# Mutating a minibinder against a DUF3081 protein

The target is a DUF3081 domain-containing protein from Thalassotalea.

Target sequence: MENLIDNKLALTAFERITRLGEKTDTGYQFQGVSAWQDYDGYTCFLGYNDVTMTLMFHGKYDIEYSTSDSLKQFMKKINLICAD

Starting minibinder: NDSKAERERLFGEIEELRDLIFEKDPEISEDVRNRLYNVYDALKRLKSIPKKLYEALLSNVERMRSDLEAGEVEPFTVAIFLIASILGVLNAQ

Structure prediction before any mutation:
Amino acid sequence: MENLIDNKLALTAFERITRLGEKTDTGYQFQGVSAWQDYDGYTCFLGYNDVTMTLMFHGKYDIEYSTSDSLKQFMKKINLICAD
Amino acid sequence: NDSKAERERLFGEIEELRDLIFEKDPEISEDVRNRLYNVYDALKRLKSIPKKLYEALLSNVERMRSDLEAGEVEPFTVAIFLIASILGVLNAQ
Repeated sequence: MENLIDNKLALTAFERITRLGEKTDTGYQFQGVSAWQDYDGYTCFLGYNDVTMTLMFHGKYDIEYSTSDSLKQFMKKINLICAD
Repeated sequence: NDSKAERERLFGEIEELRDLIFEKDPEISEDVRNRLYNVYDALKRLKSIPKKLYEALLSNVERMRSDLEAGEVEPFTVAIFLIASILGVLNAQ
């Protein structure tokens, strides 16, 4: 599962959500995916339903999810956001 | 409060960083470094952001510069995290 998650793809999605999305109280939302940040500058987040992906500056990441189906749907959304 | 011009400078840096991400991949290291210097200068001129946020952002931008120079982080990653940092400042108002 970890080999299917491309950090560059997730970072691309994050940028697109902040550019194309609507501002929310905590960040931005685009096509149902939320993007927000910790103000210390080292941590960015993507959220969809029960899935939260944590993106760290030096390329580490963490993904918290309830089921493999939740993760699959999250990855589908990320790929759709990154498709031109 | 912060001047309109300083906020507009930061919006301009976001647009430049987005252009770098969208347009070119191979040579963005030098351009990202120039954006880091511009962002650092603009952040130093802001007067109305919380001191803790201000100090954290300046420290982080300097660390981003250092890691980029050492080759410890990809320019693409720096550009995105820098955009996020600027947006955090602008949204704090």

All structures and binding outcomes here are computed predictions, with no affinity measurements behind them.

## Phe81 to Leu and Leu87 to Tyr

Both mutations lie in the binder's fourth helix. Phe81 packs against target Leu11, Tyr42, Thr43, Cys44, Met56 and Phe57, while Leu87 touches target Thr18 and Tyr28.

This candidate is predicted to weaken binding greatly, so the starting sequence remains the working design. Leu81 reaches only target Phe57, Tyr87 only target Tyr28, and the binder shifts position. Leucine probably cannot fill the space an aromatic ring occupied, though either mutation could contribute.

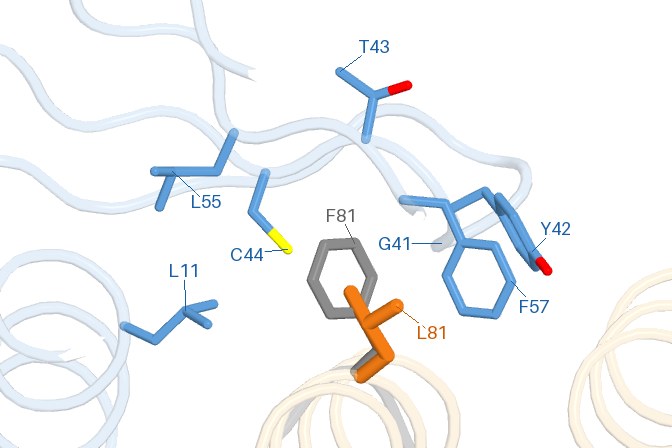
Phe81 to Leu near target Leu11, Tyr42 and Phe57, with the old side chain gray, the new one orange and target residues blue. Only one of the repeated predictions is pictured each time, with dashes for its possible hydrogen bonds; the text follows the consensus of the predictions, so the two can differ.

## Met64 to Phe and Ile83 to Tyr

Met64, in the binder's third helix, rests on target Phe57. Ile83, in the fourth, only grazes target Glu15.

The calculation favors the pair, which becomes the working design. Phe64 keeps the Phe57 contact, while Tyr83 packs on target Glu15 and Thr18 and hydrogen-bonds to the latter. Binder Arg35 also engages target Thr18 and Arg19, as binder Arg18 loses its salt bridge to Glu15. The larger aromatic surfaces may fit more closely, but their contributions cannot be separated.

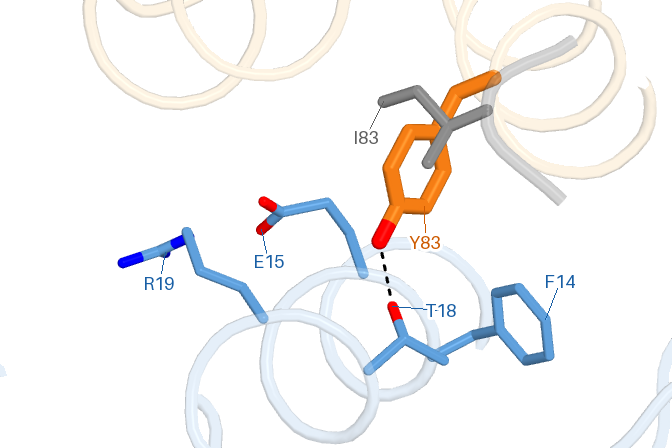
Ile83 to Tyr beside target Glu15, Thr18 and Arg19.

## Phe64 to Met and Tyr83 to Arg

This candidate restores methionine where Phe64 meets target Phe57, and replaces the tyrosine that lies against target Glu15 and Thr18.

It ranks lower and is dropped. Arg83 forms a salt bridge with Glu15 and keeps a hydrogen bond to Thr18, but both it and binder Leu87 lack the earlier packing on Thr18. The charge pair apparently does not repay the loss of one or both rings.

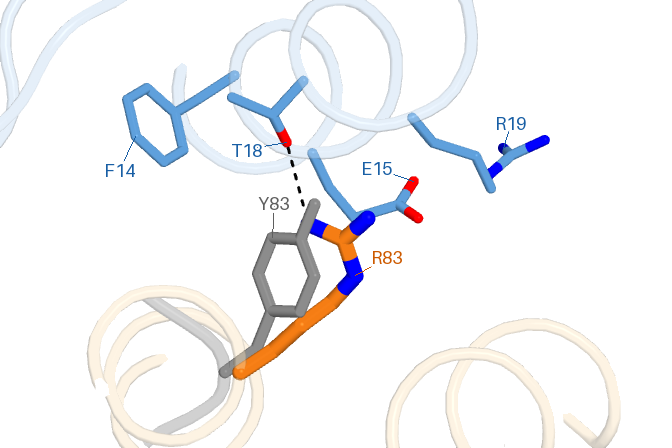
Tyr83 to Arg beside target Glu15 and Thr18.

## Phe76 to Leu and Leu87 to Phe

Near opposite ends of the fourth helix, Phe76 covers target Lys8 and Leu11, and Leu87 meets target Thr18 and Tyr28.

The pair is predicted to be very damaging and is set aside. Leu76 no longer reaches Leu11. Phe87 keeps both partners, but binder Asn91 loses its packing on target Lys23 and its hydrogen bond to Tyr28. One end of the helix may be underfilled and the other crowded.

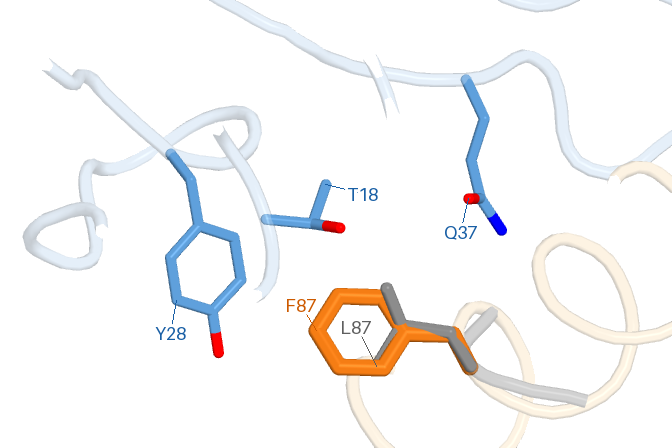
Leu87 to Phe near target Thr18, Tyr28 and Gln37.

## Asp67 to Leu and Phe81 to Met

Asp67, in the third helix, packs on target Phe57 and hydrogen-bonds to target His58. Phe81 occupies the broad patch between target Leu11, Tyr42 and Phe57.

Predicted binding is much weaker, and the working design stands. Leu67 makes no lasting contact, and Met81 retains only Phe57, which binder Val73 and Thr77 stop touching. Like leucine, methionine seems a poor substitute for the ring at 81, although the lost hydrogen bond may also matter.

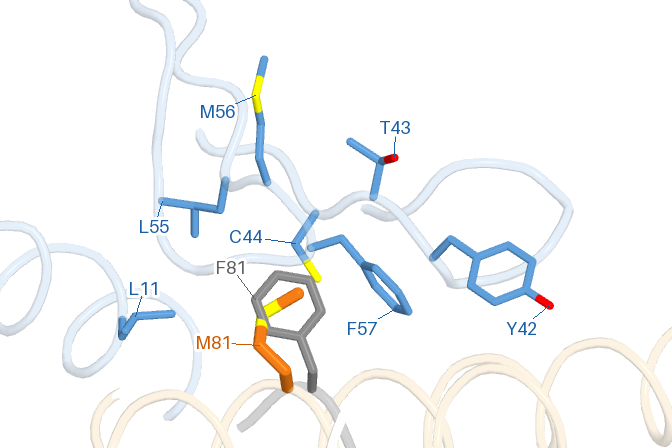
Phe81 to Met near target Leu11, Tyr42, Met56 and Phe57.

## Asp67 to Met and Gly88 to Thr

Asp67, the partner of target Phe57 and His58, now changes alongside Gly88, a fourth-helix residue that just brushes target Gln37.

The calculation disfavors this candidate, so it is dropped. Met67 packs on both partners but loses the hydrogen bond. Thr88 gains one to Gln37, while binder Ala84 loses its backbone bond to that residue. The exchange probably adds little, and nonpolar contact may not replace aspartate's bond to histidine.

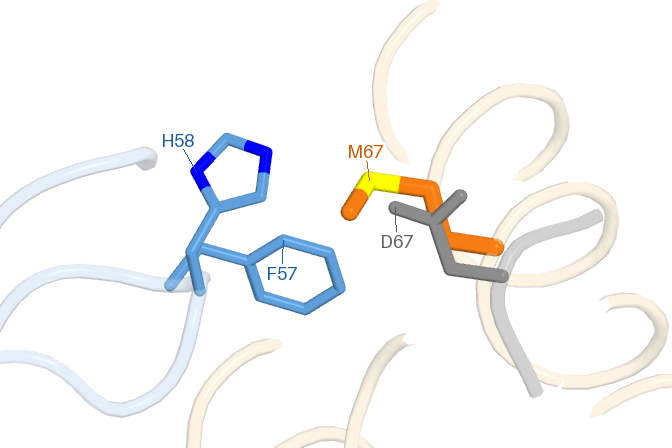
Asp67 to Met beside target Phe57 and His58.

## Arg35 to Gln and Ile80 to Thr

Arg35, in the second helix, hydrogen-bonds to the backbone of target Thr18 and packs on target Arg19. Ile80, in the fourth, lies against target Leu11 and Glu15.

This candidate ranks far lower and is discarded. Gln35 keeps only the Arg19 contact, and Thr80 only Leu11. Threonine is smaller than isoleucine and brings a hydroxyl to a nonpolar neighbor, which could be costly.

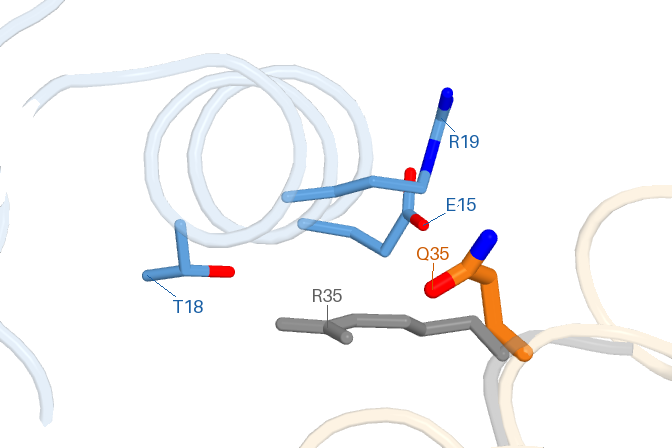
Arg35 to Gln near target Glu15, Thr18 and Arg19.

## Arg35 to Gln and Val78 to Thr

The same mutation beside target Thr18 and Arg19 is paired with one at Val78, which touches target Phe57 from the fourth helix.

The pair is predicted to be tolerated, with no clear gain, and is not carried forward. Thr78, shaped much like valine, still meets Phe57. Gln35 packs on Arg19, which gains a salt bridge to binder Asp31. Since Gln35 is acceptable here, Thr80 is the likelier cause of the previous loss.

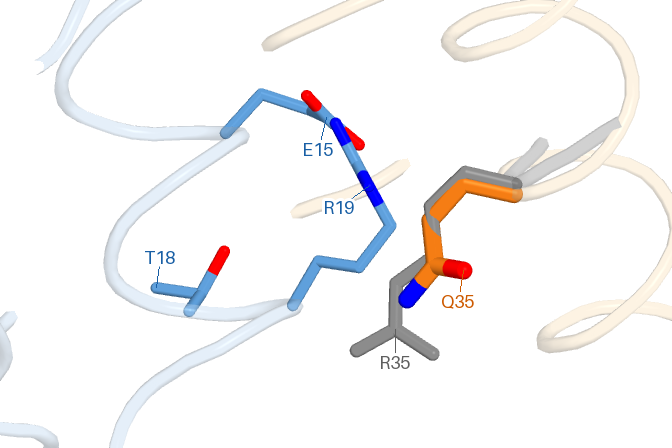
Arg35 to Gln with target Glu15, Thr18 and Arg19.

## Asp31 to Trp and Ala56 to Arg

In the working design, Asp31 of the second helix only skims target Glu15 and Arg19. Ala56 of the third has no consistent target contact.

Predicted binding is essentially unchanged, so neither mutation is kept. Trp31 packs on target Thr12 and Glu15, and Arg56 packs on target Tyr39 and bonds to its backbone. However, binder Phe81 loses target Leu11 and binder Ala84 loses its bond to target Gln37. Gains at the rim may be offset at the center.

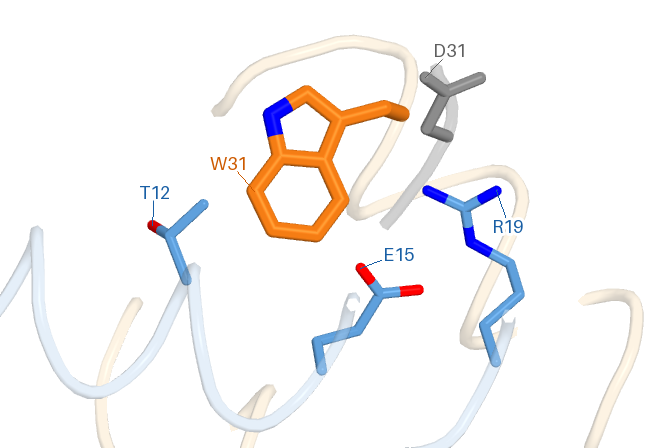
Asp31 to Trp near target Thr12, Glu15 and Arg19.

## Arg35 to Met and Asn91 to Asp

Arg35 contacts target Thr18 and Arg19. Asn91, late in the fourth helix, hydrogen-bonds to target Lys23 and Tyr28 and packs on the lysine.

These mutations are predicted to strengthen binding, and both enter the working design. Asp91 hydrogen-bonds to and packs on both partners, adding a salt bridge to Lys23. Met35 packs on target Glu15. Charge offers a plausible explanation for either: an acid now faces a lysine, and a positive charge is removed from beside Arg19.

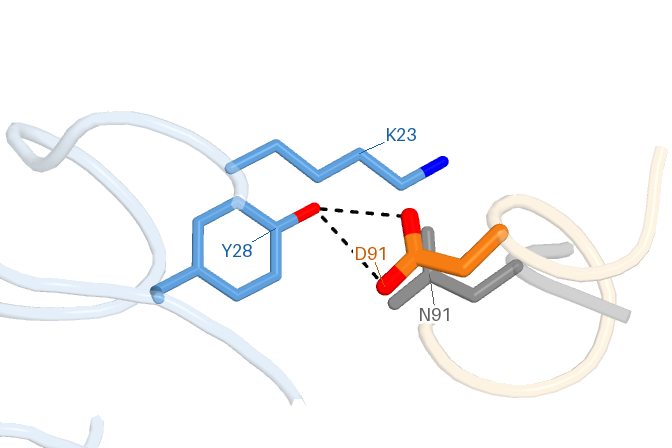
Asn91 to Asp beside target Lys23 and Tyr28.

## Thr77 to Leu and Phe81 to Leu

These residues sit one helical turn apart. Thr77 touches target Leu11 and Phe57, and Phe81 packs on target Tyr42, Thr43, Cys44, Met56 and Phe57.

The calculation strongly disfavors the pair, which is dropped. No reliable binding arrangement emerges, so new contacts cannot be assigned. The result fits the earlier losses on replacing Phe81, and a larger residue at 77 evidently offers no rescue.

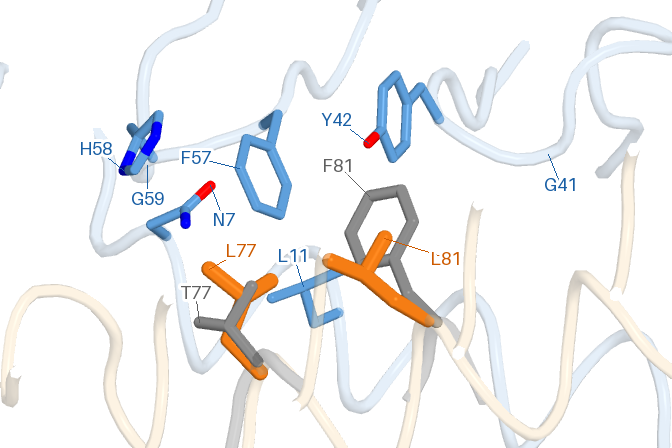
Thr77 to Leu and Phe81 to Leu near target Leu11, Tyr42 and Phe57.

## Glu72 to Thr and Phe76 to Gln

Glu72, in the loop before the fourth helix, is in marginal contact with target His58. Phe76 packs on target Lys8 and Leu11.

A large drop in predicted binding leaves the working design in place. Thr72 remains marginal, while Gln76 only brushes target Lys8 and Thr12. Neither glutamine nor leucine at 76 packs on Leu11, suggesting that the ring's reach matters.

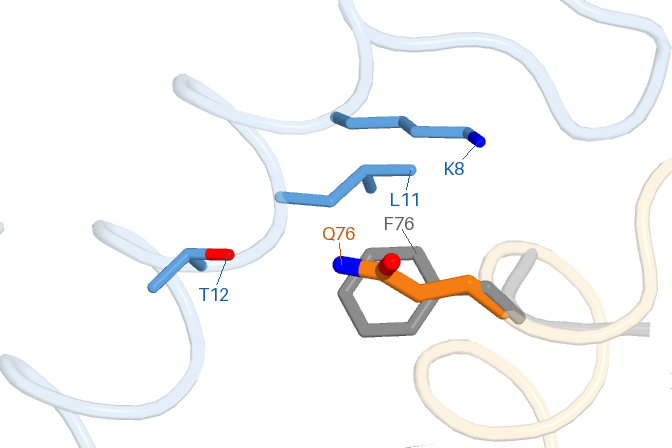
Phe76 to Gln near target Lys8, Leu11 and Thr12.

## Lys52 to Ser and Tyr83 to Ile

Lys52, in the third helix, makes no persistent target contact. Tyr83 packs on target Glu15 and Thr18 and hydrogen-bonds to the threonine.

The candidate ranks about level with the working design, which is retained. Ser52 remains uninvolved and Ile83 hardly reaches Glu15, but binder Val32 now packs on Glu15 and binder Asp31 forms a salt bridge with target Arg19. These contacts may compensate, so Tyr83 does not appear essential.

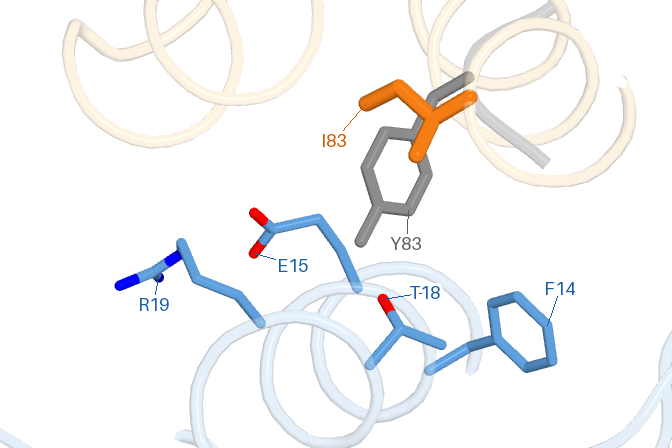
Tyr83 to Ile beside target Glu15 and Thr18.

## Ile80 to Val and Ala84 to Ser

Midway along the fourth helix, Ile80 packs on target Leu11. Ala84 touches target Phe14 and makes a backbone hydrogen bond with target Gln37.

This combination is predicted to be damaging and is not kept. The contacts persist, and Ser84 even adds a bond to Gln37, so they do not explain the result. Valine may pack more loosely, or serine's hydroxyl may be costly to bury.

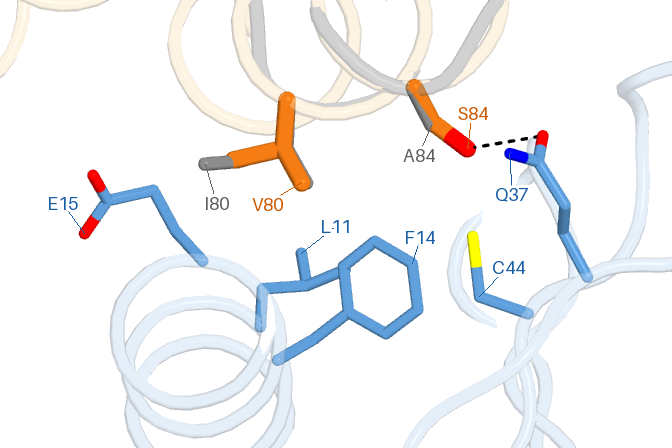
Ile80 to Val and Ala84 to Ser near target Leu11, Phe14 and Gln37.

## Ile80 to Met and Ala84 to Pro

The same positions change again: Ile80 against target Leu11, and Ala84 against target Phe14 and Gln37.

The candidate ranks much lower and is discarded. Contacts actually expand, with Met80 adding target Glu15 and Pro84 adding target Cys44. Proline lacks the backbone hydrogen needed for regular helical bonding, so strain is a likely cause, though methionine may share the blame.

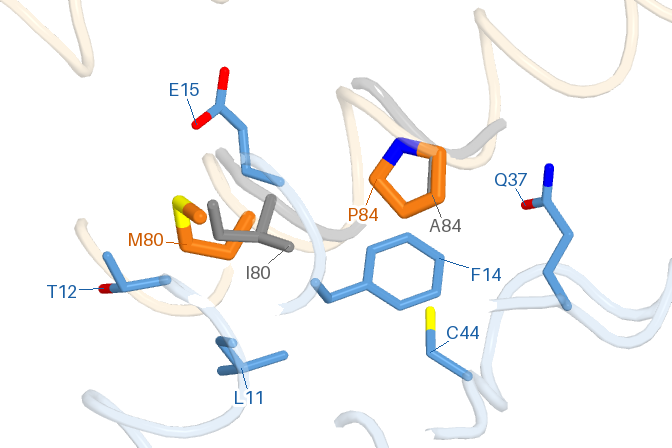
Ile80 to Met and Ala84 to Pro near target Leu11, Phe14, Glu15 and Cys44.

## Tyr83 to Arg and Asp91 to Asn

Tyr83 lies against target Glu15 and Thr18. Asp91 engages target Tyr28 and forms a salt bridge with target Lys23.

The pair is predicted to weaken binding, so the working design stands. Neutral Asn91 loses the salt bridge. Arg83 still bonds to Thr18 but does not pack on it, and binder Leu87 loses both Thr18 and Tyr28. Lost charge pairing and looser packing could each contribute.

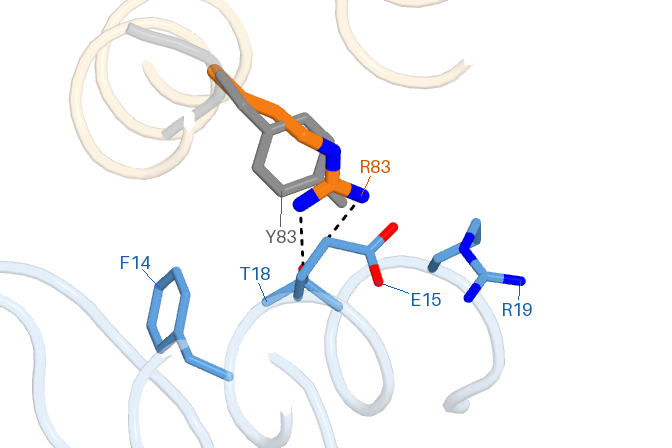
Tyr83 to Arg near target Phe14, Glu15 and Thr18.

## Met35 to Ile and Asp67 to Gly

Met35 rests on target Glu15, while Asp67 packs on target Phe57 and bonds to target His58.

These mutations are heavily disfavored by the calculation and are dropped. Ile35 keeps its contact, but Gly67 makes no stable one, and binder Thr77 loses Phe57. Every replacement of Asp67 forfeits the His58 bond, which points to its importance. Glycine may also loosen the helix.

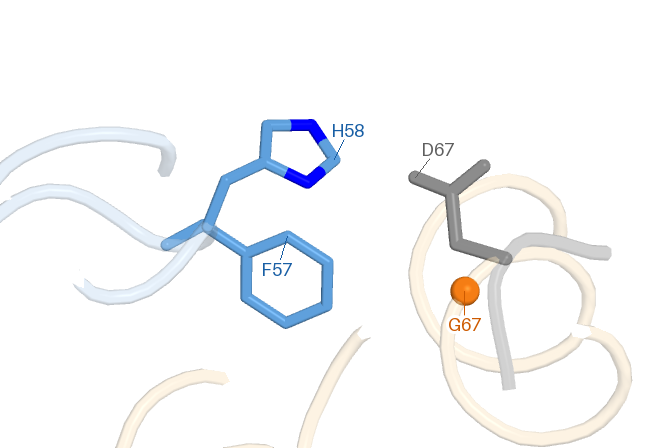
Asp67 to Gly beside target Phe57 and His58.

## Met35 to Ser and Arg63 to Asn

Met35 touches target Glu15. Arg63, in the third helix, packs on and hydrogen-bonds to target Tyr42.

The pair is predicted to be advantageous and becomes the working design. Ser35 keeps the packing and adds hydrogen bonds to Glu15 and target Arg19, while Asn63 retains the Tyr42 bond without the packing. A small hydroxyl group, able to donate and accept hydrogen bonds, plausibly suits the two opposite charges, though Asn63 may also help.

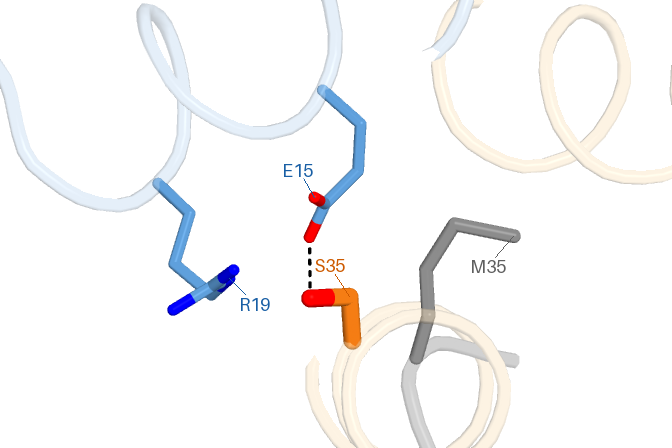
Met35 to Ser beside target Glu15 and Arg19.

## Asn60 to Phe and Phe64 to Ile

In the third helix, Asn60 hydrogen-bonds to the backbone of target Asp40, and Phe64 packs on target Tyr42 and Phe57.

The calculation finds little difference, and the working design is kept. Phe60 trades the hydrogen bond for packing on target Gly41 and Tyr42, while Ile64 touches only Phe57. The new ring may take over the old one's role against Tyr42.

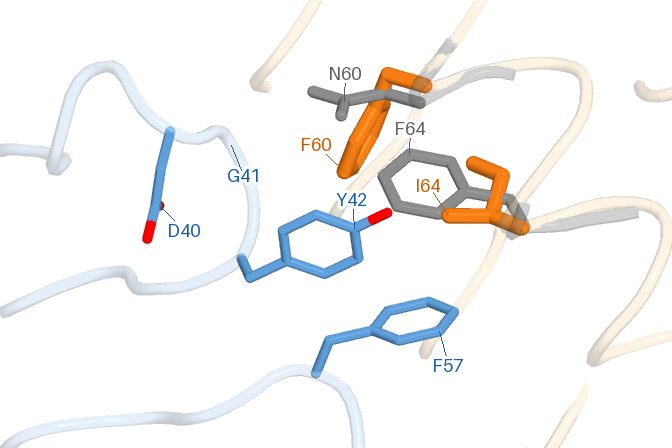
Asn60 to Phe and Phe64 to Ile near target Asp40, Gly41, Tyr42 and Phe57.

## The resulting design

The best design overall carries five mutations: Arg35 to Ser, Arg63 to Asn, Met64 to Phe, Ile83 to Tyr and Asn91 to Asp. It ranks far above the start, with a confidently predicted interface.

Final sequence: NDSKAERERLFGEIEELRDLIFEKDPEISEDVRNSLYNVYDALKRLKSIPKKLYEALLSNVENFRSDLEAGEVEPFTVAIFLYASILGVLDAQ

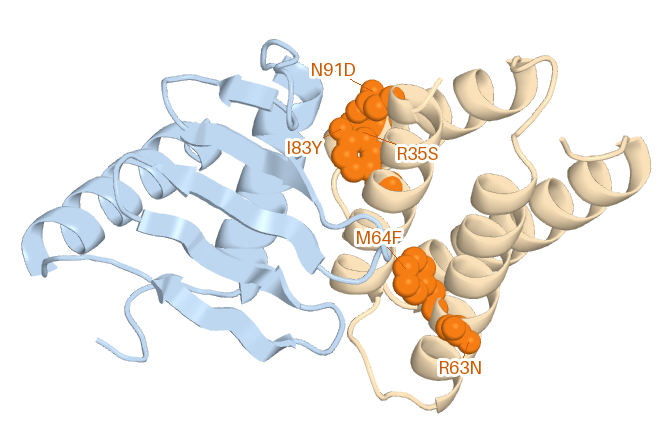
The final complex, with the target pale blue, the binder pale orange and side chains that differ from the start as orange spheres.

## What this target wants from a binder

Because mutations come in pairs, preferences at single positions are inferences. The predictions favor a nonpolar core on the binder's fourth helix: Phe81 against target Tyr42, Cys44, Met56 and Phe57, Phe76 and Ile80 against target Leu11, and a small Ala84 against target Phe14. Leu87 suits target Thr18 and Tyr28, and both candidates with a ring there rank far lower.

Around this core, they favor matched polar groups: Asp67 for target His58, Asp91 for target Lys23, and Ser35 between target Glu15 and Arg19, with Asn63 bonding to target Tyr42. Phe64 and Tyr83 are useful choices, though either seems replaceable when other contacts compensate.

The predictions argue against removing the rings at 76 and 81, replacing Asp67, shrinking Ile80 or making it polar, and placing arginine at 83 or proline at 84. Extra contacts alone do not reliably improve predicted binding, especially when they disturb the core.